The target is a DUF6894 domain-containing protein from Sphingomonas.

Target sequence: MPIYYFEIADANPAIPCVGENLPSLAAARCFALKYAGLLIRDQGEVFWGGEEWVMTVSDVNHLTMFTIMICSTDAPATLNLKMLI

Starting binder: SIRETYEETQRRLSELLERARGNPEISALIQAFKAWDAQTMREIEELEEEVRRLGNSWEGRQKAKKLRMMKKAARKIWASHVNYAARLVANQ

Backbone model:
Amino acid sequence: MPIYYFEIADANPAIPCVGENLPSLAAARCFALKYAGLLIRDQGEVFWGGEEWVMTVSDVNHLTMFTIMICSTDAPATLNLKMLI
Amino acid sequence: SIRETYEETQRRLSELLERARGNPEISALIQAFKAWDAQTMREIEELEEEVRRLGNSWEGRQKAKKLRMMKKAARKIWASHVNYAARLVANQ
């Protein structure tokens, strides 16, 4: 079974690269979403610290196969309330 | 800057392409990497222009976040292209 590597770009503190043997790229996509969900569940306060997370998934050759991008965006009400005071 | 990173990536891939002469599979892969990365840089530049046009509006700030993420992903992808191509050339 091929191995896939899962990394979070520029995490602070650093998150160790995870390796997982999976039967296909399709399985790697599903695992990536599951793993991202676990990180959001366990790291939610850090997520709201403002950093955008990019998970990079690579194959046995360390060639990047896809990325998952996770971010939040403030609505105008949040910004405008502060600016209108 | 992302443009400096892009230009260095293209320079490195071009050097590797020269060293891959005589190996058509490696040459074709490096050419594909160069083309894919060029397309990504065009997409980044298009979004950069859109962000500049929108300014410090709510929509502009949302697209600026998308732009930052695209740049992070691009740097990783481009580095993986160069590193893999370098390994292929070294082992040919």
């Amino acid at each position: 079974m091929p191995i896939y590597y899962f990394e979070i770009a520029d995490a602070n503190p650093a998150i160790p690269c995870v390796g997982e043997n999976l039967p296909s790229l399709a399985a790697a996509r599903c695992f990536a979403l599951k793993y991202a969900g676990l990180l959001i569940r366990d790291q939610g306060e850090v997520f709201w610290g403002g950093e955008e997370w990019v998970m990079t998934v690579s194959d046995v050759n360390h060639l990047t196969m896809f990325t998952i991008m996770i971010c939040s965006t403030d609505a105008p009400a949040t910004l405008n309330l502060k600016m209108l005071i | 800057s992302i443009r400096e990173t892009y230009e260095e990536t293209q320079r490195r891939l071009s050097e590797l392409l020269e060293r891959a002469r005589g190996n058509p599979e490696i040459s074709a892969l490096i050419q594909a990497f160069k083309a894919w990365d060029a397309q990504t840089m065009r997409e980044i530049e298009e979004l950069e222009e859109e962000v500049r046009r929108l300014g410090n509006s709510w929509e502009g700030r949302q697209k600026a976040k998308k732009l930052r993420m695209m740049k992070k992903a691009a740097r990783k992808i481009w580095a993986s292209h160069v590193n893999y191509a370098a390994r292929l050339v070294a082992n040919q």

Nothing here comes from measurement; every structure and every outcome is a computed prediction.

Trial 1. With Q62Y+K72D+I77N, the binder is predicted to bind less avidly than the template, meaning the best design so far, here the starting binder. On the template's third helix, Q62 hydrogen-bonds to target T73, K72 forms a salt bridge with target E51, and I77 rests against target T64. The variant cannot be placed reliably on the target. An aspartate facing target E51 plausibly brings repulsion, but its effect cannot be separated from the other two.

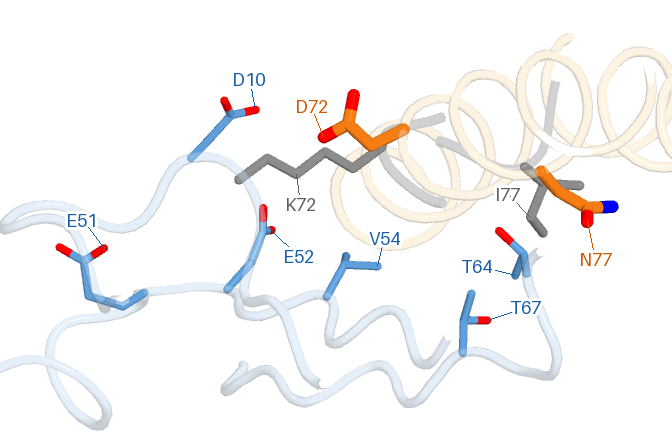
K72D and I77N near target E51, E52, V54 and T64, with old side chains gray, new ones orange and target residues blue. Throughout, dashed lines are the polar contacts of just the one model drawn; the discussion ignores those that don't recur across predictions.

Trial 2. Here W58P keeps predicted binding about steady. Binder W58, at the start of helix 3, lies against target D74, A75 and P76 and hydrogen-bonds to the D74 backbone. Proline makes no lasting contact, and binder Q62 stops packing against target T73. Despite its bulk, the tryptophan seems to add little at this edge of the interface. The template is unchanged.

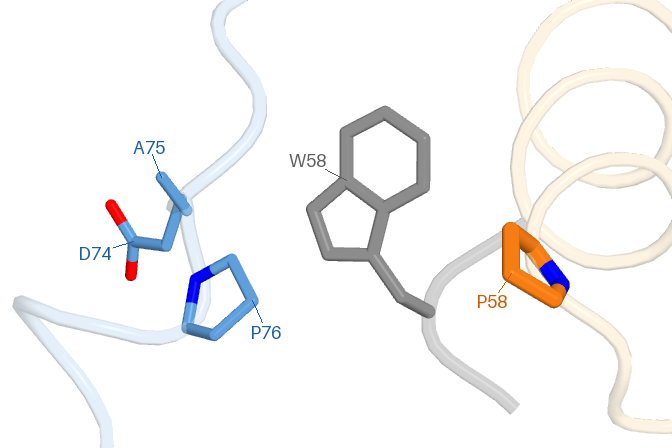
W58P beside target D74, A75 and P76.

Trial 3. Binding is modelled for K65E+I77V+Y84P, and the result is a large loss relative to the template. Binder K65 had hydrogen-bonded to the backbone of target S72, binder I77 had touched target T64, and binder Y84 had covered target N61 and L63. No trustworthy arrangement emerges for the variant. A reversed charge, a smaller hydrophobic group and a helix-breaking proline in place of a ring could each contribute.

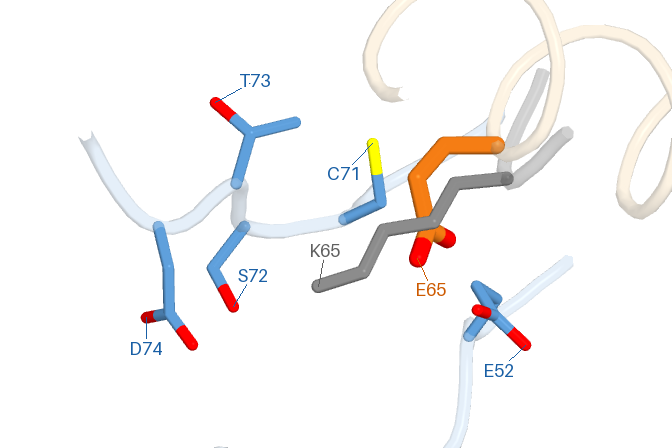
K65E near target E52, C71 and S72, with the variant laid onto the template's pose.

Trial 4. Q62A+M69Y+Y84A on the binder: predicted binding down against the template. Binder M69 ordinarily nestles among target strand residues E52, V54, M69 and C71, where a rigid tyrosine may fit less well than a flexible methionine. The alanines remove the groups that met target T73, N61 and L63. The variant's position is uncertain, so the cause remains open.

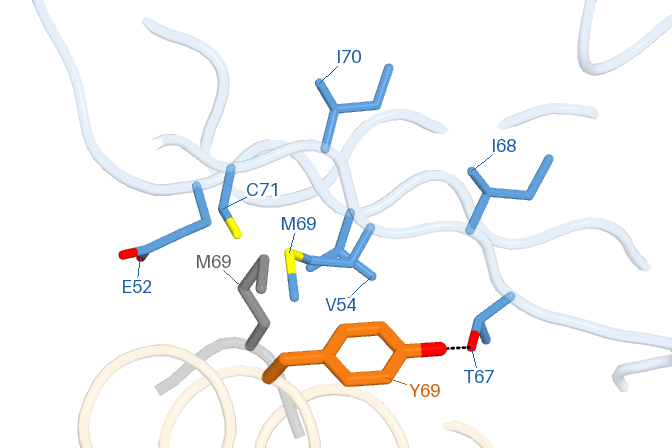
Binder M69Y among target E52, V54, M69 and C71.

Trial 5. Of the two, the template and the N56D+K71P variant, the better predicted binder is the variant. Neither binder position 56, in a loop, nor 71, in helix 3, holds a steady contact before or after. Elsewhere, binder K76 comes to rest on target T56, while binder F33 leaves target L63. The proline might adjust how the helix lies, but the contacts do not settle the reason. Both substitutions enter the template.

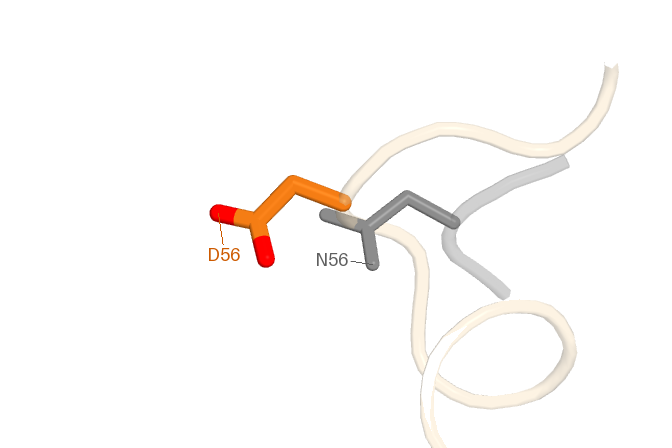
N56D on the binder, with no target residue close enough to draw.

Trial 6. With R68H+Y84D+R87D, the binder is expected to bind far less avidly. In the template, binder R68 pairs with target E52, binder Y84 lies on target N61 and L63, and binder R87 hydrogen-bonds to the target's N61 backbone. The variant finds no dependable placement. It loses a ring and becomes considerably more negative opposite a site bearing several acids, and either change could be costly.

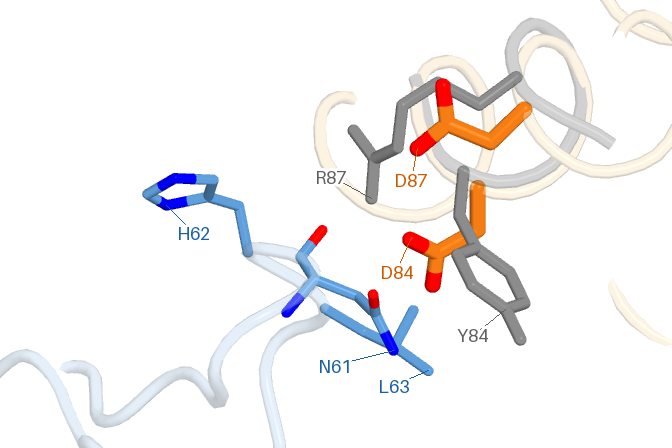
Y84D and R87D near target N61, H62 and L63, with the variant overlaid on the template's pose.

Trial 7. Here K65E+I77V+S80L sharply lowers predicted binding. The small binder S80 sits against target L63 and T64 and hydrogen-bonds to the T64 backbone; a leucine side chain cannot make that bond. The new contacts are too uncertain to read. K65E+I77V also appeared in trial 3, so that pair may account for both losses, perhaps by setting a glutamate beside target E52.

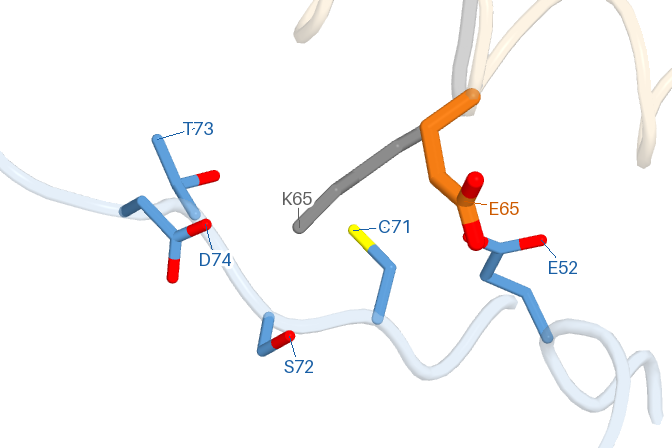
K65E beside target E52, S72 and T73, with the variant superimposed on the template's pose.

Trial 8. Binding is computed for K72L, and the result is a loss relative to the template. Leucine keeps the contact with target V54 but gives up lysine's salt bridge to target E51 and hydrogen bond to the E52 backbone. Other contacts fade too, including binder M69 against target V54 and binder K65 against target E52. A hydrocarbon stem with a positive tip seems to suit this partly nonpolar, partly acidic spot better than hydrocarbon alone.

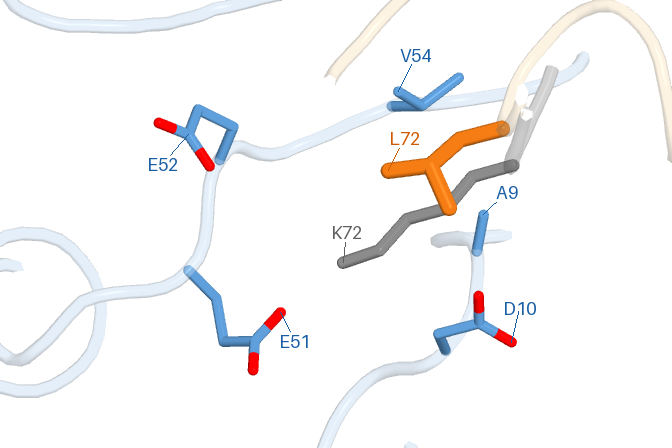
K72L among target D10, E51, E52 and V54.

Trial 9. K66L on the binder: predicted binding far up against the template. Binder K66, in helix 3, had no stable contact, and leucine only grazes target M69. Binder K65 gains a salt bridge to target E52, while binder W58 loses its bond to the target's D74 backbone. Leucine may stabilize the helix or suit the neighbouring target methionine, though so light a contact hardly explains the size of the gain. K66L joins the template.

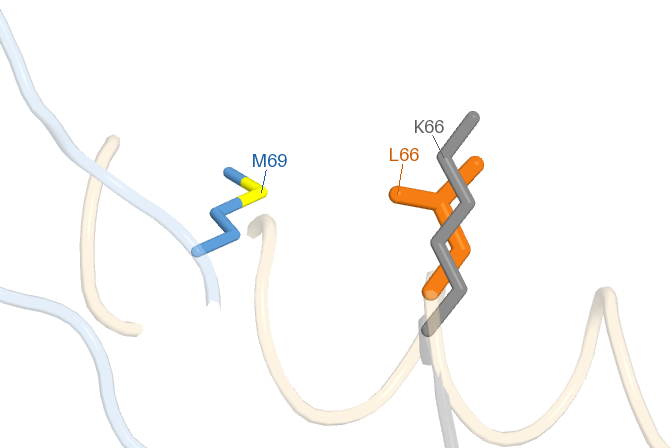
K66L next to target M69.

Trial 10. Between the template and the A38E+E59L+R87M variant, the better predicted binder is the template. Binder positions 38, in helix 2, and 59, in helix 3, have no steady hold on the target in either design. At binder position 87, a hydrogen bond to the backbone of target N61 becomes simple packing. Binder R61 and Q62 gain contacts with target L79 and T73, respectively, so the interface offers no clear explanation.

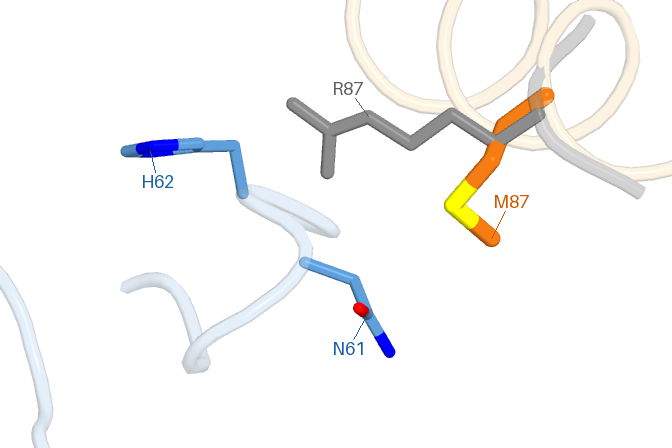
R87M beside target N61 and H62.

Trial 11. With M69W+S80D+H81F, the binder is predicted to bind much less avidly. Binder M69 had fitted against the target's strands, binder S80 had bonded to the backbone of target T64, and binder H81 had only brushed target L63. The variant has no well-defined binding geometry. As in trial 4, an aromatic replacement for the methionine accompanies a loss, which suggests crowding without isolating it.

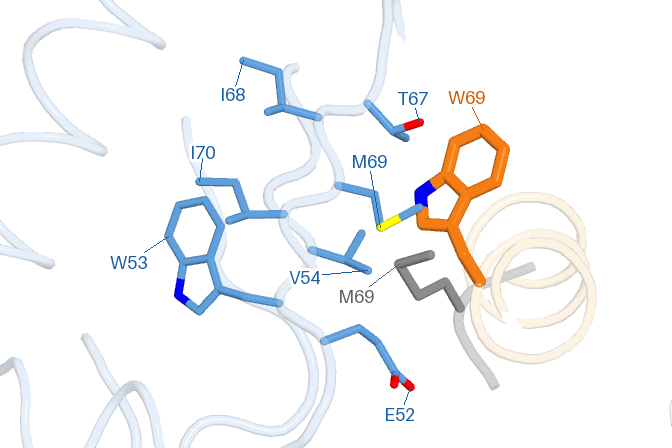
Binder M69W against target E52, V54, T67 and M69.

Trial 12. Here K65S leaves modelled binding about level. The lysine had a salt bridge to target E52, a hydrogen bond to the S72 backbone and packing that reached C71 and T73; serine keeps only the C71 contact. Binder K72 also loses its polar links to target E51 and E52. New contacts from binder R61 to target L79 and binder Q62 to target T73 may compensate. The template retains K65, though it appears dispensable.

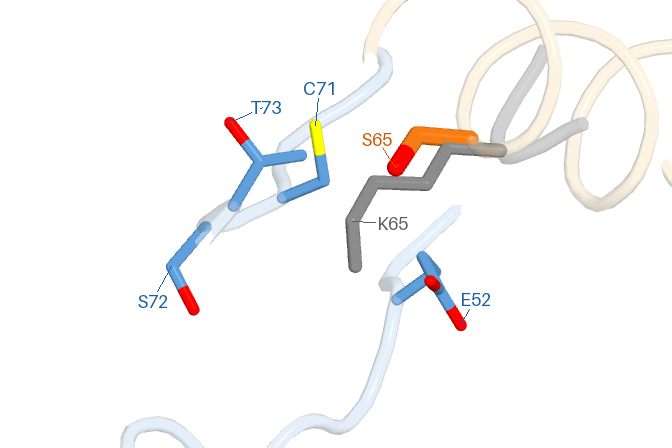
K65S near target E52, C71, S72 and T73.

Trial 13. Binding is predicted for I77E, and the result is a large loss relative to the template. Glutamate still lies against target T64, as isoleucine did, so the likely problem is the cost of partly burying a charge. Binder K72 loses its bonds to target E51 and E52, but that was tolerated in trial 12. Added contacts from binder M70 to target M69 and binder S80 to target T64 do not make up the difference.

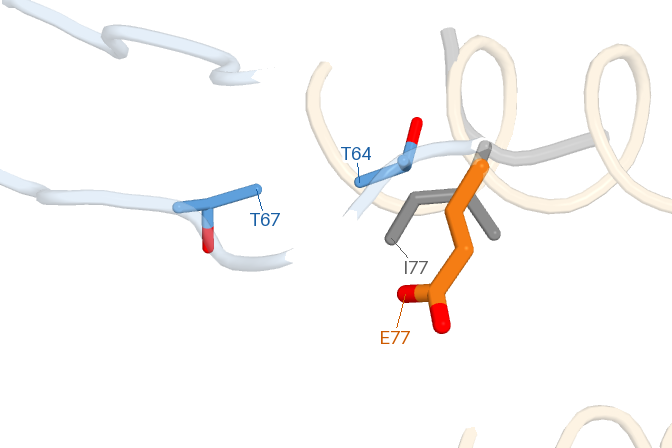
I77E beside target T64 and T67.

Trial 14. R68N on the binder: predicted binding roughly flat against the template. Arginine's salt bridge with target E52 becomes a hydrogen bond from asparagine, and packing there persists. Binder K72 loses its pairing with target E51, while binder Q62 bonds to target T73 and binder M69 reaches target I70. A neutral hydrogen-bond donor seems sufficient here. The template keeps R68.

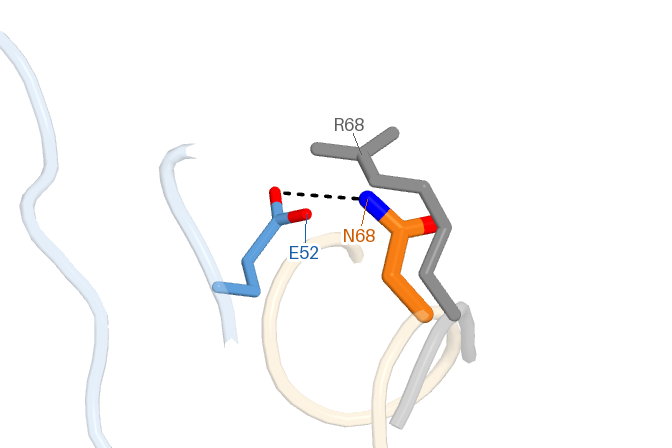
R68N facing target E52.

Trial 15. Of the template and the I44M+Q62V+R87Q variant, the one expected to bind better is the variant. Binder position 44, in helix 2, makes no steady contact either way. Valine rests on target T73 as glutamine did, and binder Q87 merely skims target N61, where arginine had a backbone hydrogen bond. Binder K65 takes over the target E51 salt bridge from binder K72 and releases the target's S72 backbone, while binder S80 adds a hydrogen bond to target T64. No single substitution can be credited, and all three pass into the template.

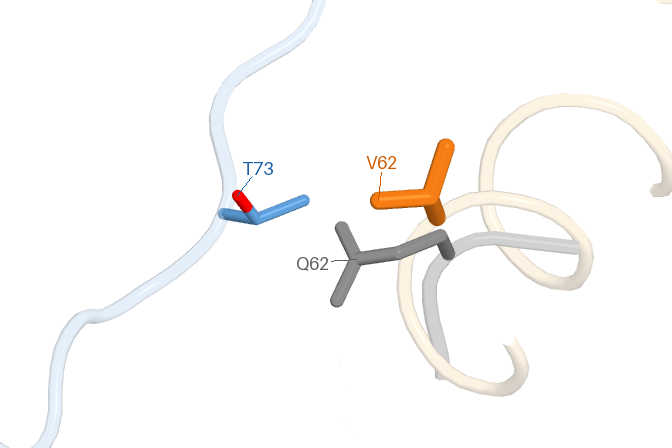
Q62V against target T73.

Trial 16. With Y84E, the binder is predicted to bind far less avidly. The tyrosine, late in helix 3, lies across target loop residues N61 and L63, which glutamate scarcely reaches. New hydrogen bonds, including one from binder N83 to the target's N61 backbone, do not rescue it. The broad ring probably shields the target leucine in a way that a charged, narrower side chain cannot.

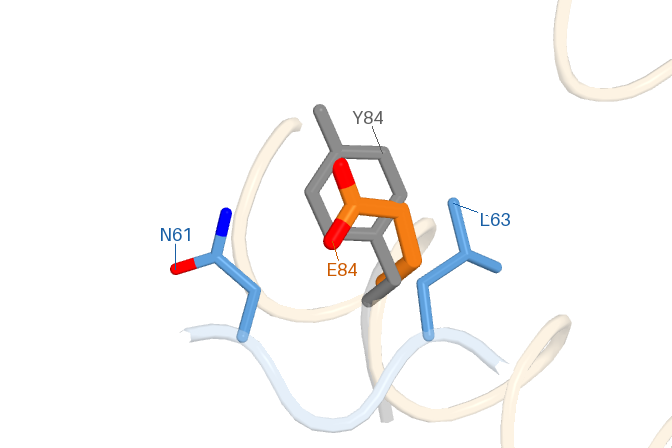
Y84E beside target N61 and L63.

Trial 17. Here R61M+K65Q+Y84R greatly lowers computed binding. Binder M61 settles onto target L79, which arginine had only brushed. Binder Q65 trades salt bridges with target E51 and E52 for hydrogen bonds to target E52 and the S72 backbone. Binder R84 retains target N61 but loses L63. Since K65S was tolerated and Y84E was not, the missing tyrosine is the leading suspect, though it is not isolated here.

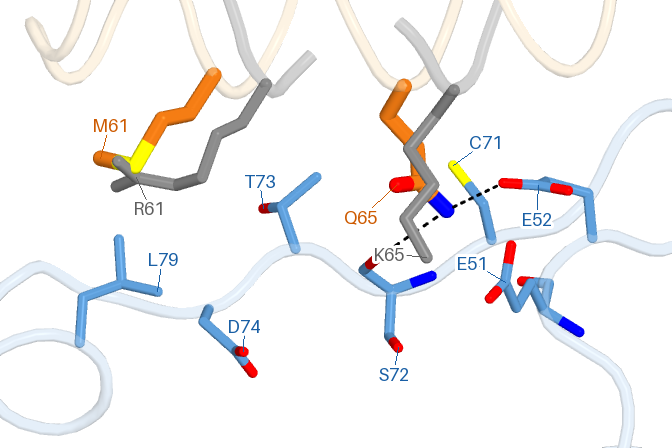
K65Q and R61M near target E51, E52, S72, T73 and L79.

Trial 18. Binding is modelled for Y84S, and the result is a steep loss relative to the template. Serine no longer meets target N61 and makes only glancing contact with target L63. A small neutral residue is costly, as glutamate was, so charge alone is an unlikely explanation, and a hydroxyl by itself is not enough. The common factor appears to be loss of the ring's packing.

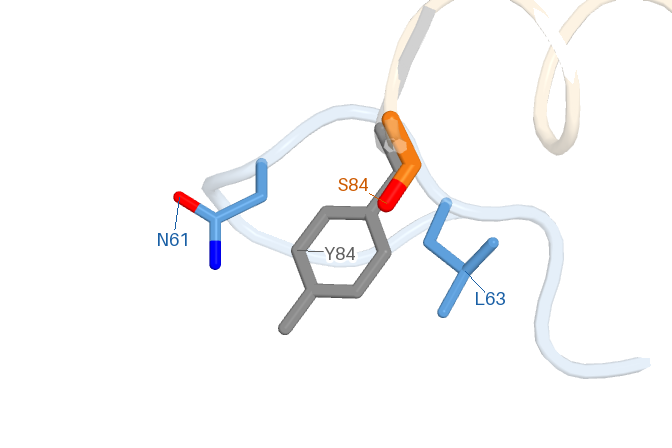
Y84S near target N61 and L63.

Trial 19. K65R+S80E on the binder: predicted binding down against the template. Arginine keeps the salt bridge to target E52 and bonds to the S72 backbone, but loses target E51. Glutamate preserves serine's contacts with target L63 and T64 and extends to H62. Binder K76 gains hydrogen bonds to target T56 and T64, yet binder A73 leaves target T67 and binder K72 leaves target D10. A larger, charged residue at binder position 80 may disturb the helix's seating, although either substitution could be responsible. The template stands.

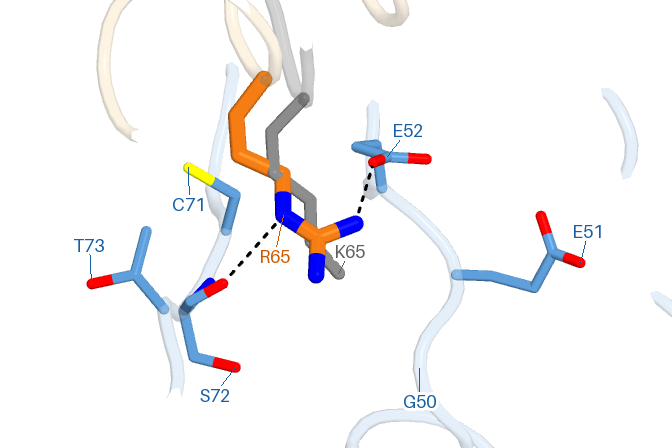
K65R among target E51, E52, C71 and S72.

The best design overall carries I44M+N56D+Q62V+K66L+K71P+R87Q. It is predicted to bind far better than the starting binder, and its interface is modelled with confidence.

Final binder: SIRETYEETQRRLSELLERARGNPEISALIQAFKAWDAQTMREMEELEEEVRRLGDSWEGRVKAKLLRMMPKAARKIWASHVNYAAQLVANQ

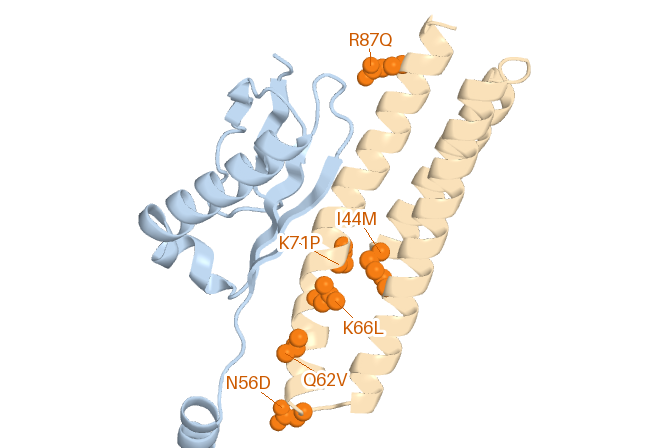
The whole final complex, with the target pale blue, the binder pale orange and side chains that differ from the start as orange spheres.

For this target, the predictions favor a helix laid across its strands and neighbouring loops. The clearest preferences are a tyrosine ring at binder position 84, covering target N61 and L63, and a nonpolar residue such as isoleucine at binder position 77, against target T64. Lysine does better than leucine at binder position 72, near target V54 and the surrounding acids. A flexible methionine at binder position 69 and a small hydrogen-bonding serine at 80 also look favorable, though that evidence comes only from combined substitutions. Leucine at binder position 66, beside target M69, gives the only gain traceable to a single substitution.

There is more latitude at binder positions 65 and 68, which face the target's E51 and E52 patch and each tolerate a neutral polar replacement, and binder W58 appears expendable. The predictions argue against removing the ring at binder position 84 or placing an acid at 77 and, less certainly, against aromatics at 69, larger residues at 80 and acids at 65 or 72. Extra hydrogen bonds elsewhere do not offset the predicted cost of replacing binder Y84 or I77.